The site on this target, an SbsA Ig-like domain-containing protein from Cystobacterineae, posed a problem of mixed chemistry. Its loops were rich in acidic side chains, which are costly to take out of water, yet nonpolar residues lay among them. A binder had to accommodate both on one face. All structures and binding effects described here were model predictions and should not be taken for experimental findings.

Target sequence: MRRLLWVGLLGCAGCLEPGDPFLSAADTKPPEVVSTEPGPGGTVSARGTVQILFSERMETRTLRPGIAVFEGRVEVPLTVTAPPELEGEDGVERGDVPSTITVSAEAGSFTPGTAYTLVLRTLLTDSQGNPLAQEVRVPFRTEP

Starting sequence of the 79-residue minibinder: SEQEIEYVKRKLEEMETRREFLKPVYILIVLYRNKSREEAIRVFKEFYEYIRDVLRRKRLSEKFLKRFARLFIKRVLLQ

Computed backbone of the complex, before any changes:
Amino acid sequence: MRRLLWVGLLGCAGCLEPGDPFLSAADTKPPEVVSTEPGPGGTVSARGTVQILFSERMETRTLRPGIAVFEGRVEVPLTVTAPPELEGEDGVERGDVPSTITVSAEAGSFTPGTAYTLVLRTLLTDSQGNPLAQEVRVPFRTEP
Amino acid sequence: SEQEIEYVKRKLEEMETRREFLKPVYILIVLYRNKSREEAIRVFKEFYEYIRDVLRRKRLSEKFLKRFARLFIKRVLLQ
């Protein structure tokens, strides 16, 4: 009886060479949260919306799992709306145009006079799959 | 807001390419396209001078300044 001995060869993962046209520095930059309305510690009508300005176009499929609002430990069901795209000009690619995401309570209203936390998770990506670098938490409250 | 303006200014200070210039310009457009005309004119004048200074310090073409003016006037002031 002959036993076959397998000698594993170490394969080095191929590295891309310097100057490869498929290596763009812009492809790895994370999206950023420019601002929110309300801002941290701010107030909104219970029937109002929360708006988030991102530095670039966000991947639509990441919006619903990536955006949450909490009342204490209880997650509020949300409606998340992306606006029509703003077309870029003069060498601005469509994915680089900033976007505003609108968030409201699915029930049509938050509870009046109540403290909430907006949570923007690192599941949120731009159109190229680069994730938000850090979770962002924004405390806000509703008017009485 | 002041925080949003500082964000835009910081990105303009960091730019080295046309793409890196135009991205903060588009953020400024989004911030001001629904503001009053008076406020939009004030911001246009402020940023025209600021961007000119940045371009001179970085030894970048003043053609970028013309592009800022064209885009902001078209998308914010004349909409």

At the start, the binder's helix 1 met target E32, V34 and S35. Helix 2 covered target L53, V92, D96 and P98, while helix 4 faced target E87, E89 and D90. Every mutation was made in the binder and judged against the working design, the best one up to that point.

## Trial 1: R18K

When R18K was made, predicted binding stayed about level. The arginine, in helix 2, had hydrogen-bonded to the backbone of target D90, whereas lysine only grazed that residue. The bond therefore seemed to contribute little. The starting sequence remained the working design.

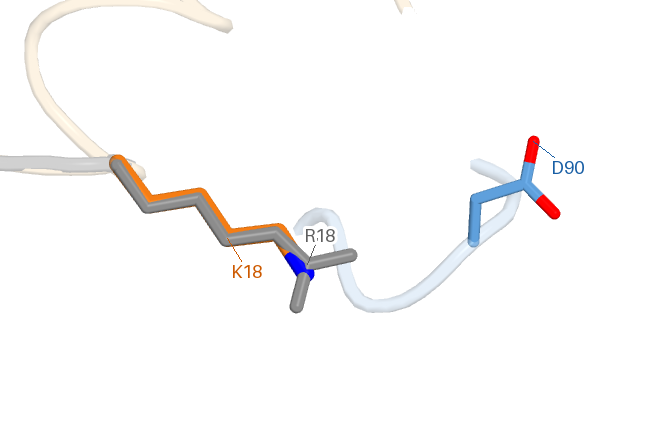
R18K near target D90, with the old binder laid onto the new pose; close-ups show the old side chain in gray, the new in orange and target residues in blue. Each close-up shows one of several predicted models, with close polar atoms joined by dashes; the text follows the consensus of the predictions, so the two can differ.

## Trial 2: K11H

The K11H variant was predicted to bind more weakly and was set aside. Lysine in helix 1 had formed a salt bridge with target E32. Histidine, shorter and mostly uncharged, merely brushed target K29 and E32, and binder I27 lost contact with target S55. The glutamate probably needed a longer, positive partner.

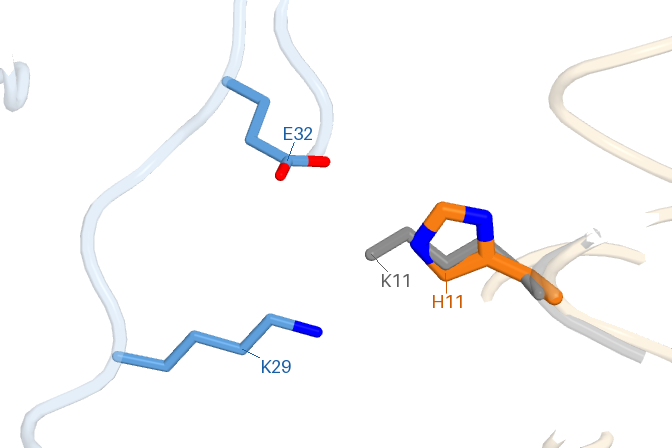
K11H with target K29 and E32.

## Trial 3: L22K

After L22K, the modelled binder held on more loosely, so leucine stayed. This helix 2 residue had rested against target V92. Lysine exchanged that contact for a salt bridge with target D96, and binder K23 gained one with target D27. Exposed ion pairs compete with water, and these apparently did not compensate for replacing leucine.

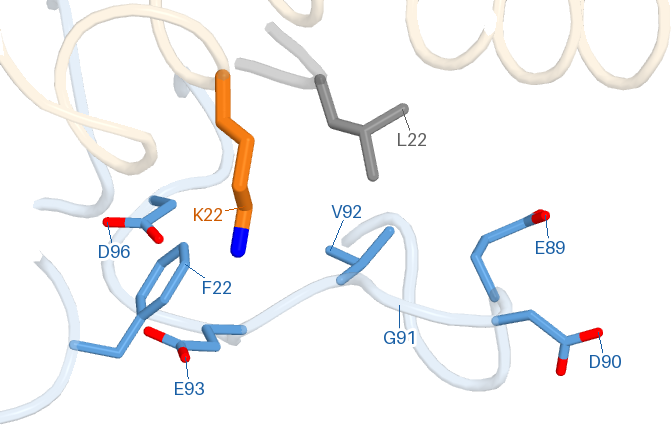
L22K with target V92, D96 and neighboring residues.

## Trial 4: P24A

P24A strengthened predicted binding and entered the working design. Neither residue at this helix 2 position kept steady contact with the target, but binder Y26 and R75 now both reached target L86. Proline lacks the amide hydrogen needed for helical hydrogen bonding, so alanine may have regularized the helix and helped its neighbors settle.

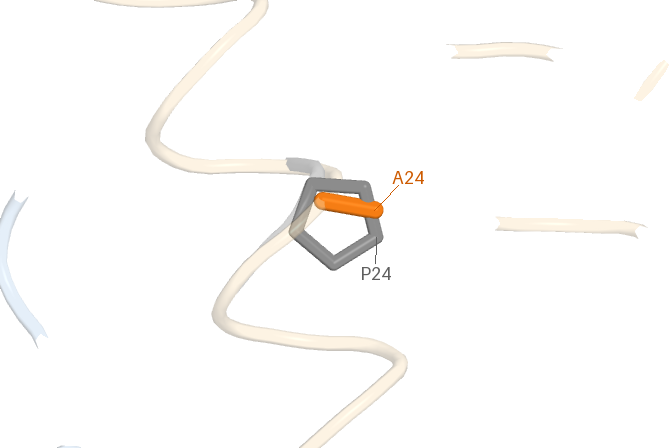
P24A, with no target residue near enough to draw.

## Trial 5: V43I

V43I appeared to have little effect on computed binding and was not retained. The position lay in helix 3, and neither valine nor the slightly larger isoleucine engaged the target consistently. Binder R75 lost its contact with target L86, at no evident cost.

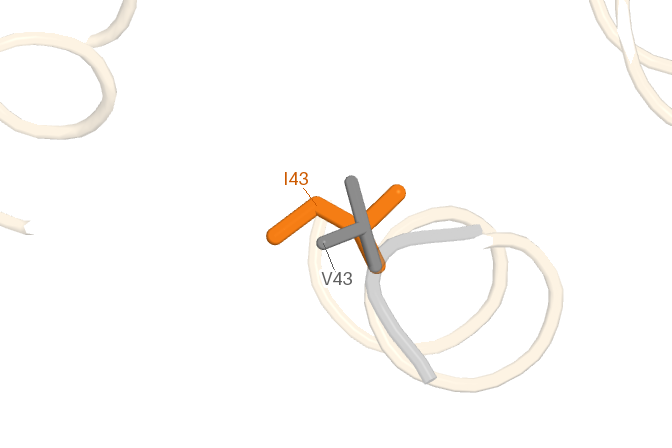
V43I, with no target residue in drawing range.

## Trial 6: L31F

With L31F, the predicted verdict was severe impairment, and the mutation was dropped. Leucine in helix 2 had lain against target L53, but phenylalanine met target V34 instead and the binder shifted. Binder E4 left target S35, binder Y26 left target G88, and binder E20 approached the like-charged target D27. The rigid ring was probably too bulky for the space leucine had filled.

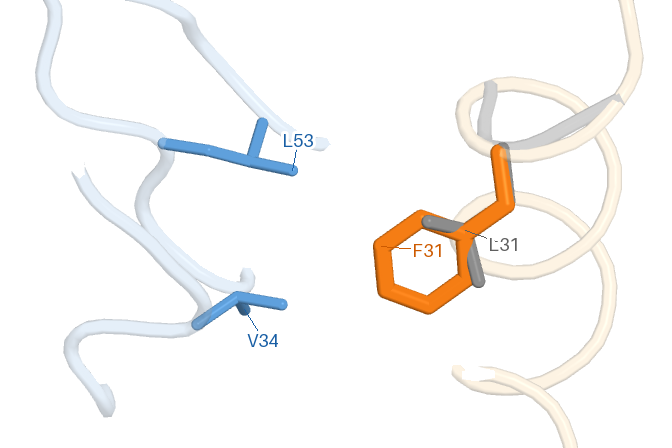
L31F with target V34 and L53, the old binder laid onto the new pose.

## Trial 7: L22P

When L22P was made, predicted binding fell sharply, and leucine was kept. Where leucine had covered target V92, the variant had no reliable placement from which to read contacts. Proline may have distorted helix 2 as well as removing the leucine side chain.

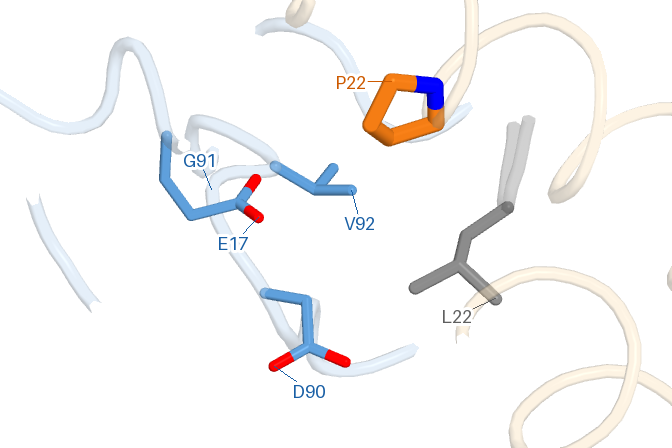
L22P with target E17, D90, G91 and V92.

## Trial 8: R75Q

The R75Q variant was predicted to bind far more strongly and became the working design, retaining P24A. Like arginine, glutamine at this helix 4 position hydrogen-bonded to the backbone of target E87 and lay against target E89. It gave up the salt bridge to E89 and the contact with target L86.

These changes alone did not explain the gain. One possibility was that, with binder R70 and K74 already nearby, a compact neutral amide supplied the hydrogen bond with less crowding of positive charge.

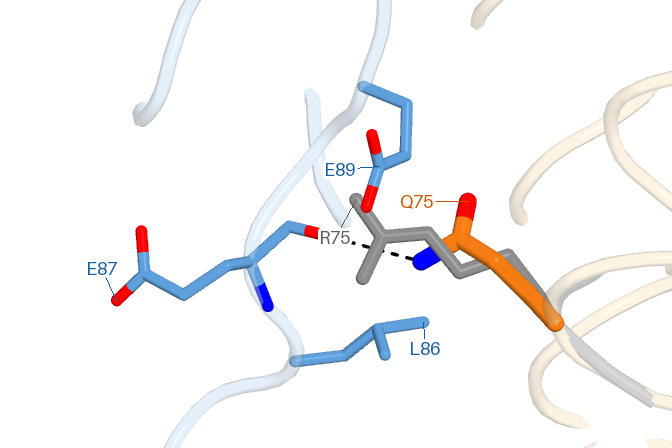
R75Q with target L86, E87 and E89, the old binder laid onto the new pose.

## Trial 9: Y26F

After Y26F, the binder was expected to bind much more loosely, and tyrosine stayed. From helix 2, tyrosine had nestled against target L86, G88, V92 and V97 and hydrogen-bonded to the backbone of E89. Phenylalanine lost that bond and touched only target V92 and P98. Binder Q75 also lost its bond to target E87, and binder R19 its salt bridge to target E93. As the side chains differed only by a hydroxyl, that group probably anchored the acidic loop.

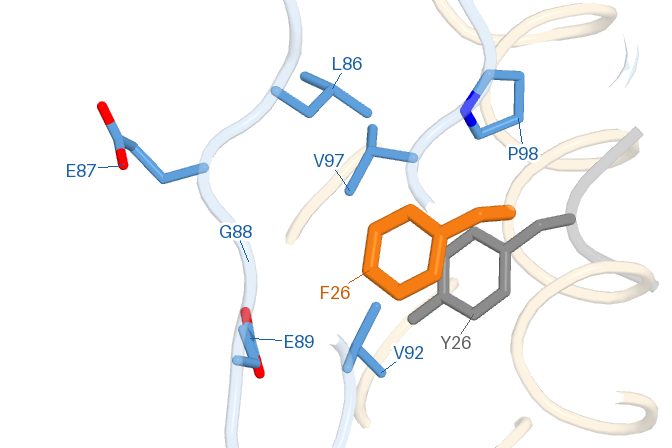
Y26F with target L86 to E89, V92, V97 and P98.

## Trial 10: Y26I

Y26I rendered the modelled binder far weaker and was discarded. Isoleucine lay against target V92 and P98, without tyrosine's reach to L86, G88 and V97 or its bond to E89. Binder L71 and K74 also stopped resting on target E89. A nonpolar side chain alone seemed unable to hold this loop.

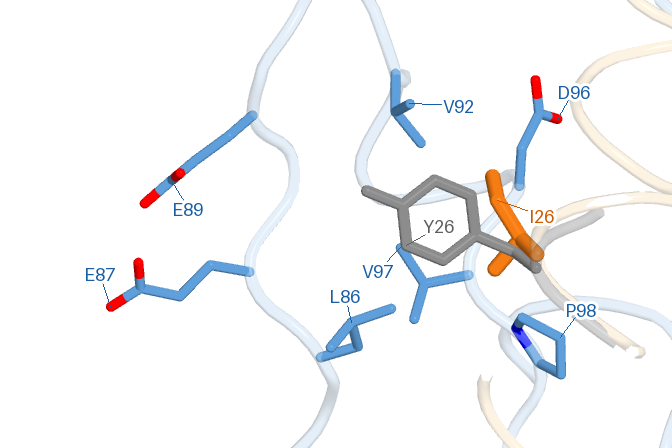
Y26I with target L86, E87, E89, V92 and D96 to P98.

## Trial 11: I27V

I27V appeared to leave predicted binding much as it was, so the working design kept isoleucine. Valine preserved this helix 2 position's contacts with target V34 and S55 and added P98, while binder K23 settled against target E56. Either branched side chain seemed to fit.

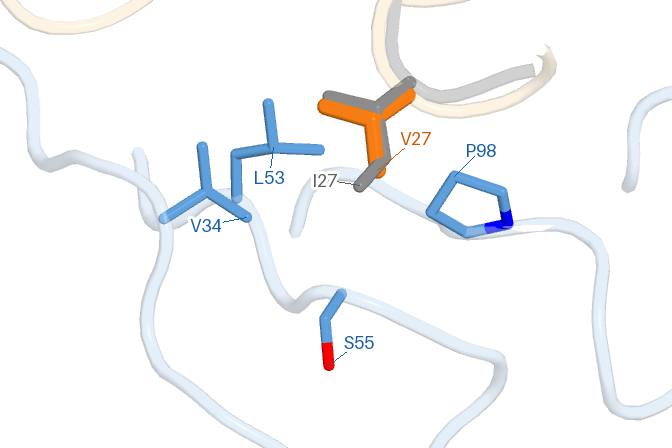
I27V with target V34, L53, S55 and P98.

## Trial 12: Y26V

For Y26V, the computed verdict was a large impairment, and it was not adopted. Valine touched only target V92 and P98, and the binder moved. Tyrosine's bond to target E89 disappeared, as did the contacts of binder L71 with E89 and binder Q75 with the target E87 backbone. The feature missing from phenylalanine, isoleucine and valine alike was the hydroxyl, which reinforced the case for its importance.

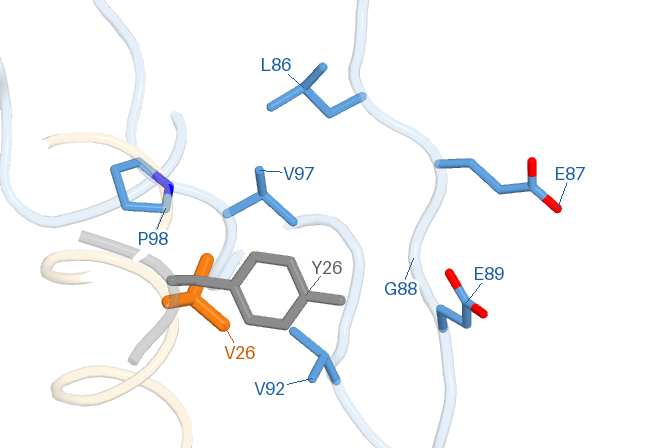
Y26V with target L86 to E89, V92, V97 and P98.

## Trial 13: I27F

When I27F was made, predicted binding dropped steeply, and isoleucine was retained. The ring kept target V34 and S55 and added L53 and P98. However, binder L31 lost target L53, binder Y26 lost target V97, and binder Q75 switched its hydrogen bond from the target E87 backbone to E89. Since the smaller valine had been tolerated, excess bulk had probably disturbed the neighbors.

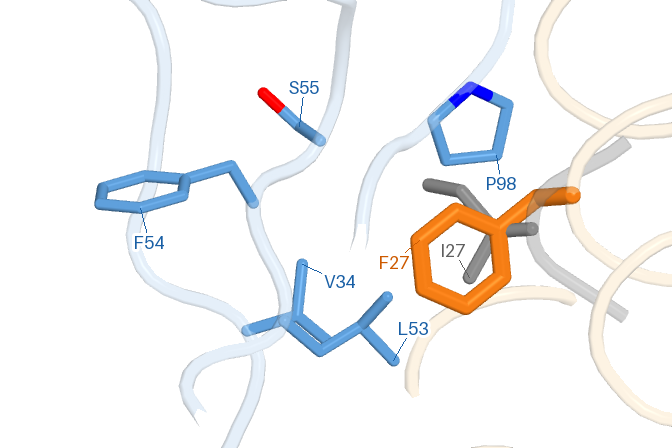
I27F with target V34, L53, F54, S55 and P98.

## Trial 14: L22R

The L22R variant was predicted to bind far more weakly and was rejected. Arginine preserved leucine's contact with target V92 and added a salt bridge to D96, but the binder shifted, and its R19 traded target E93 for E56. Touching V92 was thus not sufficient. Together with the lysine and proline results, this suggested a preference for a nonpolar, helix-forming residue.

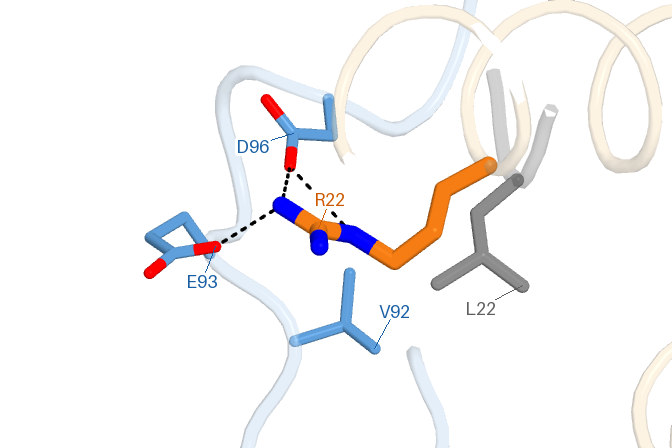
L22R with target V92, E93 and D96.

## Trial 15: K74D

After K74D, the modelled binder bound much more loosely, so lysine stayed. In helix 4, lysine had lain along target E89 and formed a salt bridge with it. Aspartate put a negative charge there instead, the binder shifted, and its Q75 lost the bond to target E87. Attraction had presumably become repulsion.

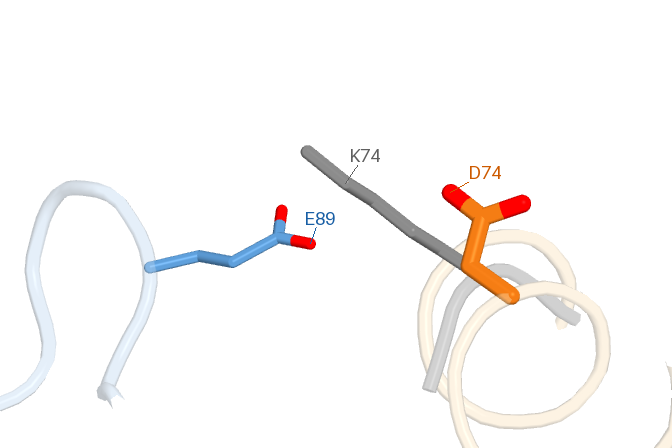
K74D beside target E89.

## Trial 16: R18K

R18K, now on the background of P24A and R75Q, left predicted binding neither clearly stronger nor weaker and was not kept. Here arginine had formed a salt bridge with target D20. In a shifted pose, lysine instead met target F22, as did binder M15 and L60. These new contacts may have offset the lost ion pair.

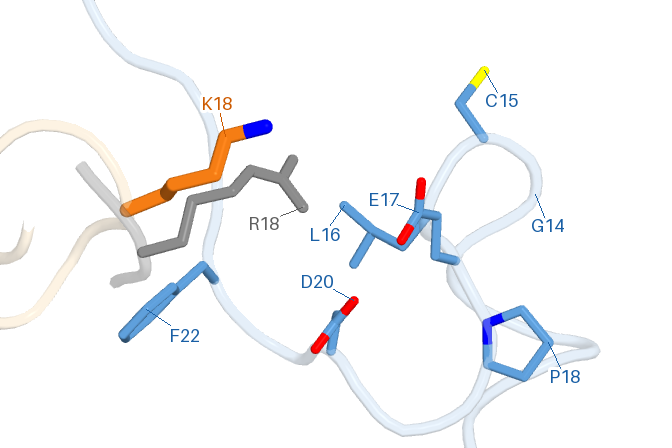
R18K with target G14 to P18, D20 and F22.

## What the predictions favored

The best design overall came from trial 8 and carried P24A and R75Q. Its modelled interface was confident, and its predicted binding was far stronger than that of the start.

Final sequence: SEQEIEYVKRKLEEMETRREFLKAVYILIVLYRNKSREEAIRVFKEFYEYIRDVLRRKRLSEKFLKRFARLFIKQVLLQ

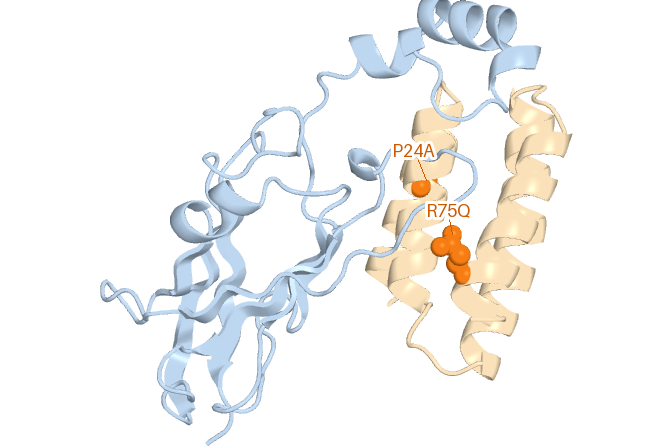
The final complex, with the target in pale blue, the binder in pale orange and the side chains that differ from the start as orange spheres.

The predictions favored an interface centered on the binder's helix 2. Position 26 needed tyrosine, whose ring and hydroxyl appeared to secure the target loop around E89. Around it, leucine suited position 22 against target V92, isoleucine or valine suited position 27 against target V34, and leucine suited position 31 against target L53. Alanine was preferred to proline at 24.

Positive charge was favored selectively, with lysine at binder position 11 for target E32 and at 74 for target E89. At 75, neutral glutamine bonding to the target E87 backbone was preferred to arginine. Position 18 accepted arginine or lysine.

The models argued against proline in helix 2, phenylalanine at 27 or 31, nonpolar replacements for Y26, basic residues at 22 and an acid facing target E89. Acidic as the site was, extra salt bridges did not by themselves improve predicted binding.